# Mutations in a minibinder for a TraR/DksA family regulator

The target is a TraR/DksA family transcriptional regulator from Kineococcus.

Target sequence: MDTDTARERLLSMQRDLQATIDDLTARLESGSTPDAAEGGQDTGDLGAHEQQAMENEGLLEGARRRLDSVADALKRIEAGTYGLSVVSGEPIPAERLEAYPDAATLVTERL

Starting binder: SNLYSLSEKEKRQVEELLEKFGFPPEYAEDYIKVLEKIRENPPSEKELKLLLRAYLIEFDSFLVMIKMLLENQ

The predicted pose of the binder on its target:
Amino acid sequence: MDTDTARERLLSMQRDLQATIDDLTARLESGSTPDAAEGGQDTGDLGAHEQQAMENEGLLEGARRRLDSVADALKRIEAGTYGLSVVSGEPIPAERLEAYPDAATLVTERL
Amino acid sequence: SNLYSLSEKEKRQVEELLEKFGFPPEYAEDYIKVLEKIRENPPSEKELKLLLRAYLIEFDSFLVMIKMLLENQ
């Protein structure tokens, strides 16, 4: 995958992730209000609200981490080091970058 | 709980492929859910893009992963 194609994919991911973060933030504002619709609430309904809020917070955290990863990959494109491991400097396999364009390491490496 | 659920073998195939590319293990659950939804109600391309966005999956990444899954059969 060439760097122009990688840049376009990463920019599109950045826009989509930011839109998702904005949407999840709005849902957390809306979802923190107990549903006033008919059907009422019981202990099970309250537990479902708490579980959904925890899931939305987890998704928001994950989306923010992925956004940081995408932003860092774009910086590597501008620095001319895209496709090299930030740990070892070794080439990241092209097949991995096609499936995972913000990858910063080899599969065997940890940050 | 119906016929659209992936088998345990199919789930393991998704997990192994994502591990091969170094994705976080939690991504497998999202891919499995998307694949189950596709099996239940095959989407148009526009519908697929909206579905993947809801699961934080990039469209081109999904297509690469699907191609790899089909090649491993």

All structures and binding outcomes described here are computed rather than measured.

## Phe23Tyr

Consider Phe23Tyr. Relative to the template (the best design so far, here the starting binder), predicted affinity is greatly lowered. Binder Phe23, in a loop, rests against target Ala99 and Tyr100. The variant cannot be placed reliably on the target, perhaps because the added hydroxyl suits this nonpolar contact poorly.

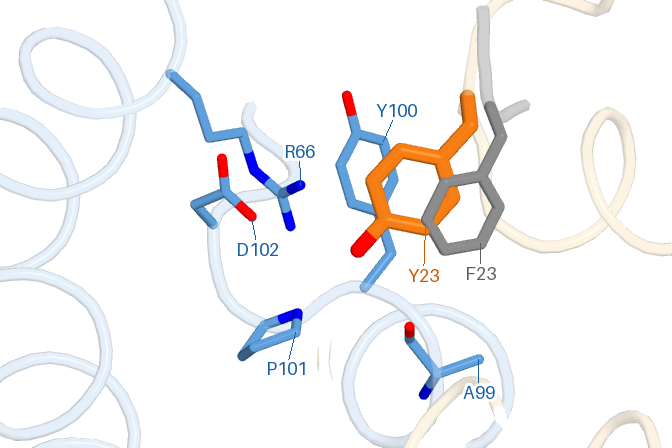
Phe23Tyr is overlaid on the template's pose, with the old side chain gray, the new one orange and target residues, including Ala99 and Tyr100, blue. Here and below, any dashes link polar atoms that lie close in one sampled model; the text goes by what most predictions agree on, which may be fewer bonds.

## Glu58Asp

Taken alone, the Glu58Asp variant is predicted to bind far less tightly than the template. Either acid at this loop position forms a salt bridge with target Arg9 and touches Met13. However, binder Asp60 loses its own bridge to Arg9, and binder Leu56 leaves target Thr20. The shorter side chain may keep its partners only by displacing its neighbors.

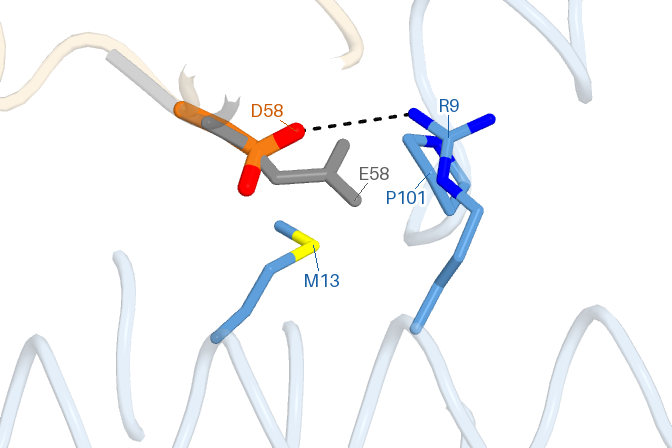
Glu58Asp appears with target Arg9, Met13 and Pro101.

## Gly22Asp

Following Gly22Asp, the target is expected to be bound far worse than by the template. The loop glycine only grazes target Arg96, Tyr100 and Val107, whereas aspartate lies against Val107 and forms a salt bridge with Arg96. These gains do not explain the result. Possibly the loop needs a backbone shape that glycine adopts more easily.

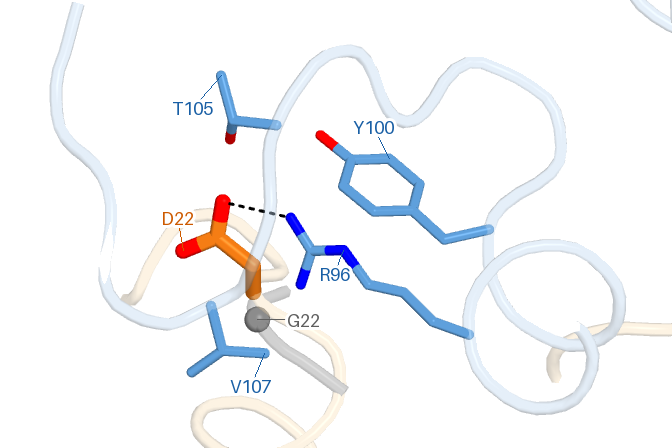
Gly22Asp appears with target Arg96, Tyr100 and Val107.

## Arg53Tyr

Given Arg53Tyr, the variant is expected to fall far short of the template in binding. Binder Arg53, in helix 3, merely brushes target Ala19 and Thr20, yet tyrosine leaves the complex without a dependable structure. Such light contacts do not account for the loss.

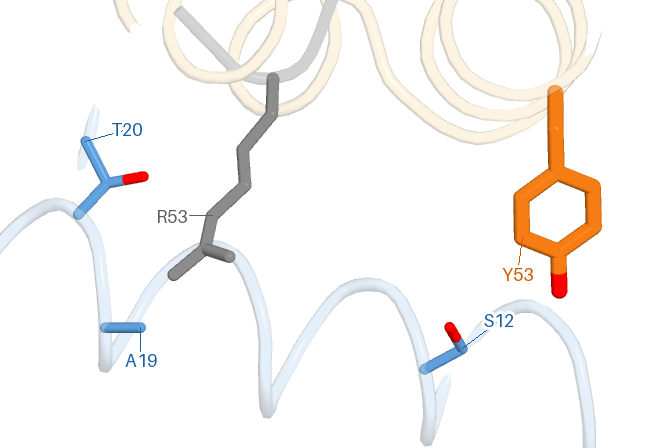
Arg53Tyr is overlaid on the template's pose near target Ala19 and Thr20.

## Pro24Tyr + Arg53Met

In the Pro24Tyr + Arg53Met variant, modelled binding is much weaker than in the template. The binder's loop residue Pro24 originally skims target Tyr100, and Arg53 skims target Ala19 and Thr20. The variant's placement is uncertain, and neither mutation can be blamed separately.

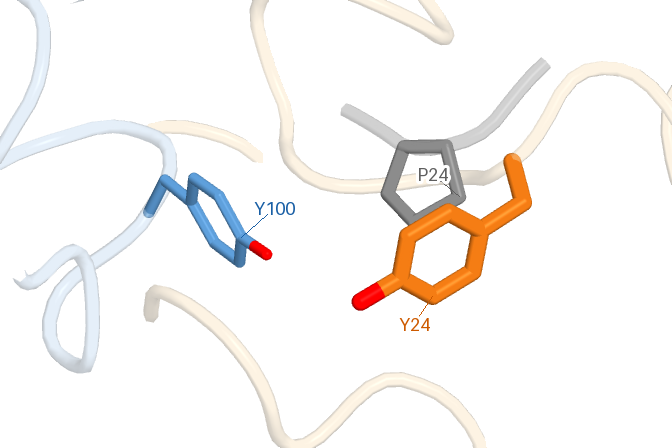
Pro24Tyr is overlaid on the template's pose near target Tyr100.

## Val64Ala

Computed affinity following Val64Ala turns out much lower. Binder Val64, in helix 4, sits against target Glu98 and Ala99. With alanine, no trustworthy arrangement emerges, suggesting that a methyl group is too small to fill this space.

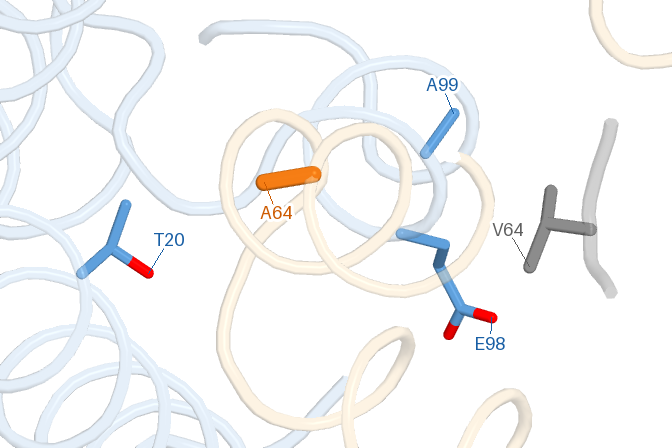
Val64Ala is overlaid on the template's pose near target Glu98 and Ala99.

## Lys20Tyr + Phe23Met

Consider Lys20Tyr + Phe23Met. Relative to the template, still the starting binder, predicted affinity is raised. In helix 1, Lys20 hardly reaches target Glu95 and Val107, whereas tyrosine lies against Glu95 and hydrogen-bonds to it. Binder Met23 keeps the contact with target Tyr100 but not Ala99. Binder Pro24 also settles against Tyr100, while binder Tyr27 loses its hydrogen bond to target Arg66.

Tyrosine's ring and hydroxyl plausibly suit both the carbon stem and the charged tip of glutamate, but the credit belongs to the pair. Both mutations are carried forward.

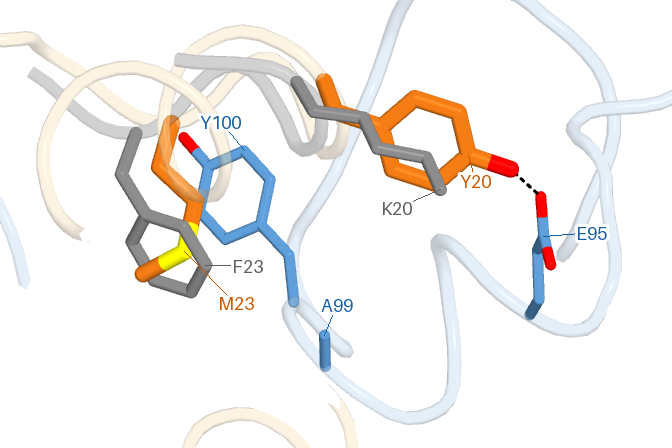
Lys20Tyr + Phe23Met appears with target Glu95, Ala99 and Tyr100.

## Arg53Tyr in the Tyr20, Met23 background

Taken alone, Arg53Tyr is predicted to make binding far less tight than in the new template. Binder Arg53 now lies against target Asp16 and forms a salt bridge with it, and tyrosine again leaves the pose unresolved. Since the mutation also fares badly where there is no bridge to lose, the rigid, bulky ring is a likelier cause than the missing charge.

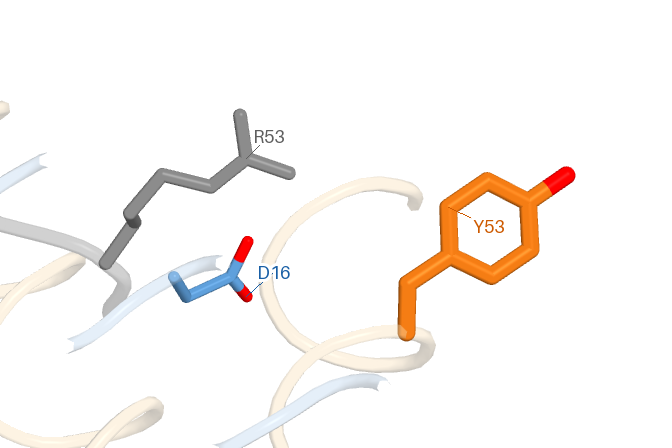
Arg53Tyr is overlaid on the template's pose near target Asp16.

## Met23Pro

Following Met23Pro, the target is expected to be bound much worse than by the template. Binder Met23 touches target Tyr100, but the proline variant has no reliable placement. Proline has less reach and restricts the backbone, so it may distort the loop.

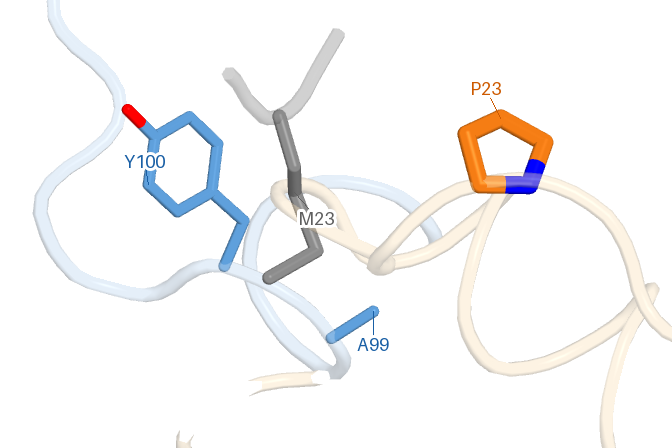
Met23Pro is overlaid on the template's pose near target Ala99 and Tyr100.

## Glu19Asp + Val64Trp

Given Glu19Asp + Val64Trp, binding is expected to fall far short of the template's. Either acid at position 19, in helix 1, only grazes target Val107. Binder Trp64 retains valine's contacts with target Glu98 and Ala99 and adds a hydrogen bond to Glu98, but binder Tyr20 no longer nestles against target Glu95. The large ring may shift the interface, although its effect is not isolated.

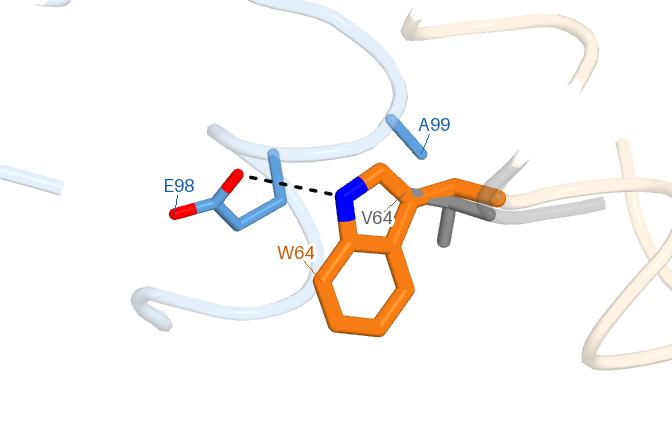
Val64Trp appears with target Glu98 and Ala99.

## Met68Lys

In the Met68Lys variant, modelled binding is stronger than in the template. There, Met68 of helix 4 makes no lasting contact with the target, whereas lysine forms a salt bridge with target Glu95. Its long, positive side chain probably turns an idle position into a partner for this acid. Lys68 joins the template.

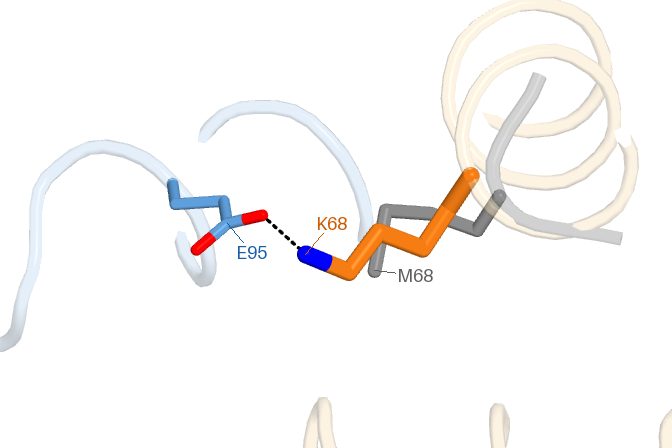
Met68Lys appears with target Glu95.

## Leu56Met + Lys68Glu

Computed affinity following Leu56Met + Lys68Glu turns out lower. In the binder's loop, Met56 keeps leucine's contacts with target Leu17 and Thr20, adding Ala63 and a backbone hydrogen bond to Arg66. Binder Glu68 loses the bridge to target Glu95. Elsewhere, binder Met23 reaches target Ala99, and binder Gly22 loses its backbone hydrogen bond to target Arg96. The charge reversal may outweigh the added packing, but the mutations are not tested apart.

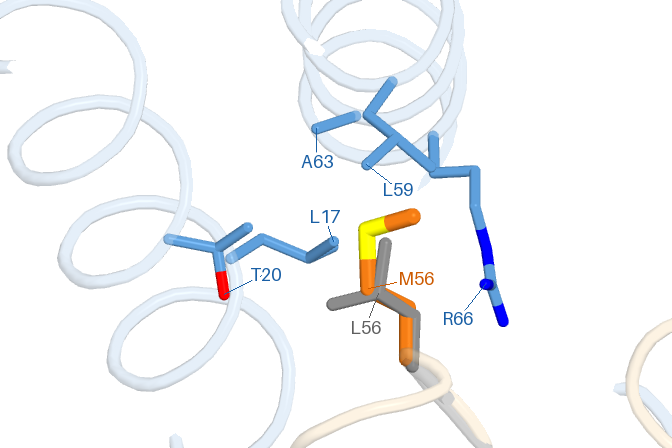
Leu56Met appears with target Leu17, Thr20, Ala63 and Arg66.

## Tyr27Gln + Arg53Val

Consider Tyr27Gln + Arg53Val. Relative to the template, predicted affinity is sharply lowered. Binder Tyr27, in helix 2, leans on target Arg66, and binder Arg53 pairs with target Asp16; the variant's contacts cannot be assigned with confidence. Losing the ring or placing a beta-branched residue in helix 3 could each be responsible.

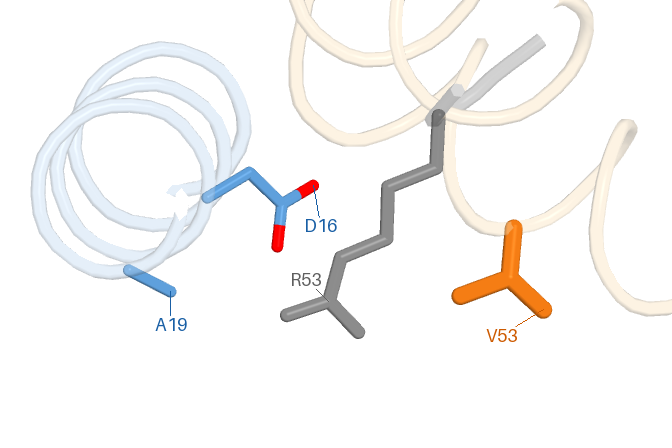
Arg53Val is overlaid on the template's pose near target Asp16 and Ala19.

## Ser61Glu + Val64Pro

Taken together, Ser61Glu + Val64Pro is predicted to loosen binding greatly. In the template's helix 4, Ser61 hydrogen-bonds to target Arg9 and the Ala99 backbone, while Val64 covers target Glu98 and Ala99. The variant finds no convincing pose. Glutamate may crowd serine's site, proline may break the helix, or both.

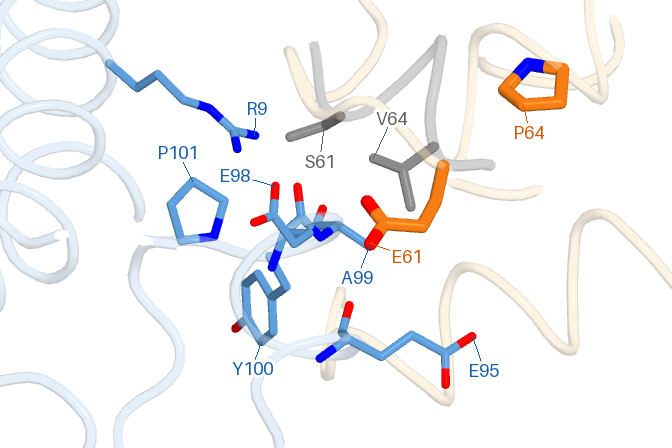
Ser61Glu + Val64Pro is overlaid on the template's pose near target Arg9, Glu98 and Ala99.

## Asp30Tyr

Following Asp30Tyr, the target is expected to be bound better than by the template. Asp30, in helix 2, has no persistent target contact, but tyrosine packs against target Leu59, as binder Tyr55 now does too. Binder Met23 reaches target Ala99 and binder Arg53 gains a backbone hydrogen bond to target Thr20, though binder Ser61 loses its bond to target Arg9. Covering a nonpolar leucine with aromatic rings plausibly explains the gain. Tyr30 is carried forward.

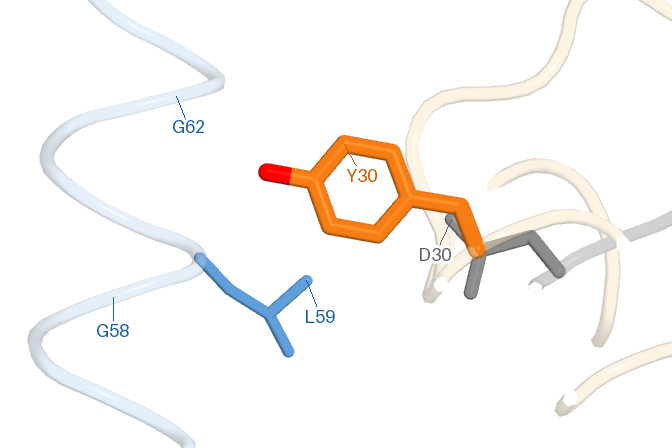
Asp30Tyr appears with target Gly58, Leu59 and Gly62.

## Tyr55Val

Given Tyr55Val, the variant is expected to fall far below the template in binding. Binder Tyr55, in helix 3, hydrogen-bonds to target Glu55 and covers Leu59. The valine variant cannot be positioned reliably, probably because it lacks both the hydroxyl and the ring's reach.

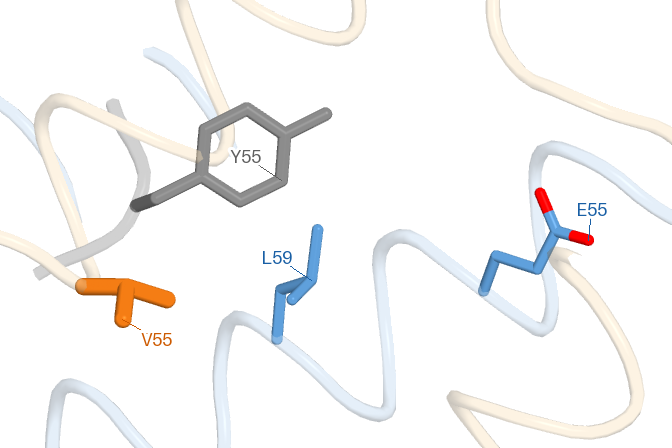
Tyr55Val is overlaid on the template's pose near target Glu55 and Leu59.

## Asp60Pro

In the Asp60Pro variant, modelled binding is about as strong as in the template. In helix 4, aspartate's salt bridge with target Arg9 gives way to proline packing against the same residue. Binder Glu58 also gains packing there, and binder Ser61 recovers its hydrogen bond to Arg9, which may offset the loss. The template keeps Asp60.

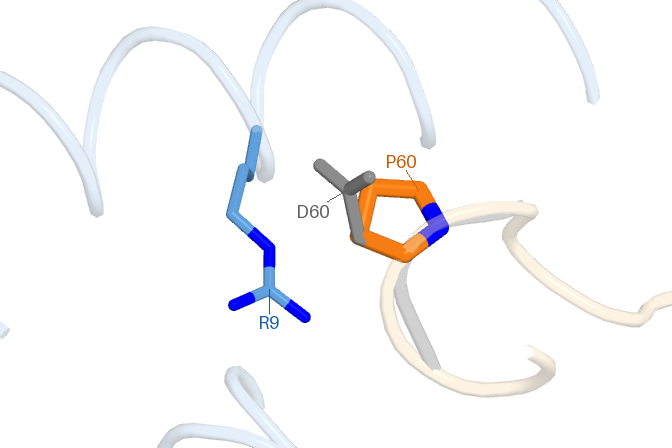
Asp60Pro appears with target Arg9.

## Arg53Glu

Computed affinity following Arg53Glu turns out essentially unchanged. Like arginine, glutamate rests against target Asp16 and makes a backbone hydrogen bond to target Thr20, although it brings like charges together. A flexible, helix-compatible side chain seems to matter more here than charge. The template keeps Arg53.

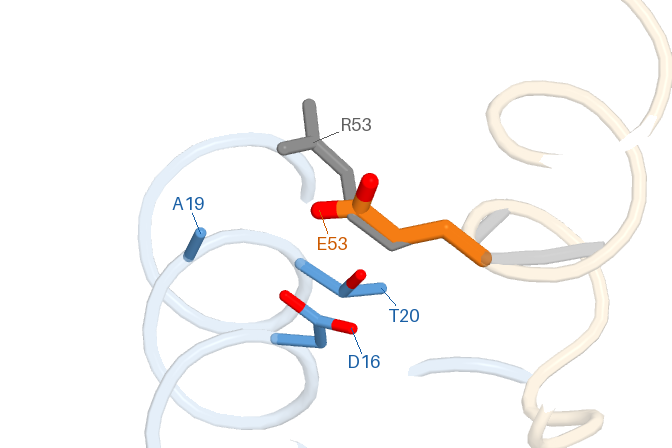
Arg53Glu appears with target Asp16, Ala19 and Thr20.

## Met23Ile

Consider Met23Ile. Relative to the template, predicted affinity is neither appreciably raised nor lowered. Isoleucine holds target Tyr100 but releases Ala99, and binder Leu56 loses touch with target Leu17. Nonpolar contact with Tyr100 appears sufficient in this background. The template keeps Met23.

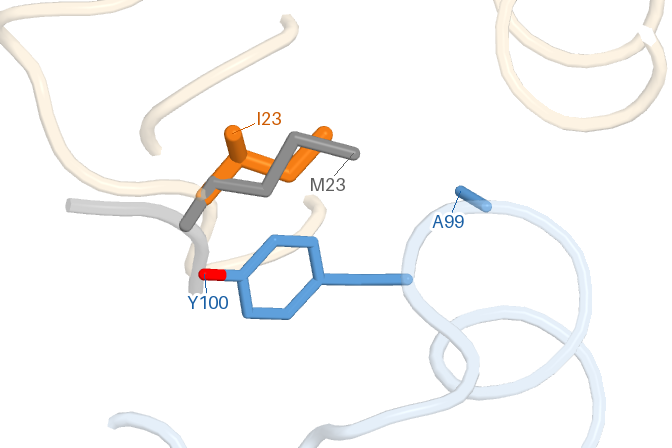
Met23Ile appears with target Ala99 and Tyr100.

## Lys20Tyr + Phe23Met + Asp30Tyr + Met68Lys

The best design of the series carries these mutations. It has a confidently modelled interface and is predicted to bind far better than the starting binder.

Final binder: SNLYSLSEKEKRQVEELLEYFGMPPEYAEYYIKVLEKIRENPPSEKELKLLLRAYLIEFDSFLVMIKKLLENQ

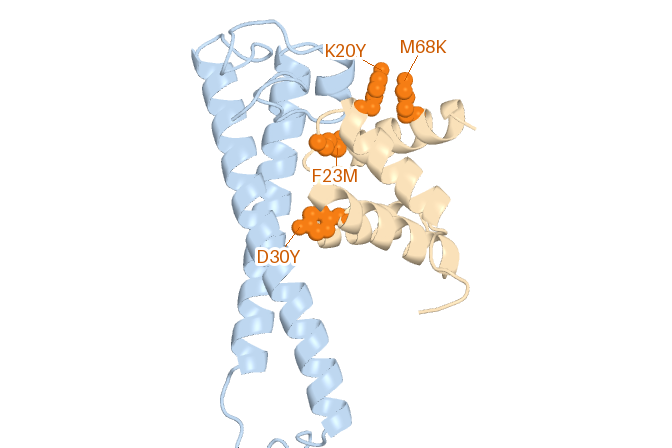
The whole final complex shows the target in pale blue, the binder in pale orange and the side chains that differ from the start as orange spheres.

## What this target wants from a binder

Around target Glu95 to Tyr100, the predictions favor a positive side chain at binder position 68, a medium nonpolar one such as valine at 64, and glycine at 22. They also favor Tyr20, assessed only together with Met23, for which isoleucine can substitute.

Along the target's helices, they favor tyrosines at binder positions 30 and 55 over target Leu59, and glutamate's full length at binder position 58 facing target Arg9. Binder Phe21, Tyr27, Lys33, Leu56 and Ser61 also contribute contacts, though none is varied alone. Binder position 53 tolerates glutamate, and 60 tolerates proline.

The predictions disfavor tyrosine or proline at 23, aspartate at 22, tyrosine at 53, and shortened side chains at 55, 58 or 64. Tryptophan and proline at 64 and glutamate at 68 are also suspect, though seen only in paired mutations.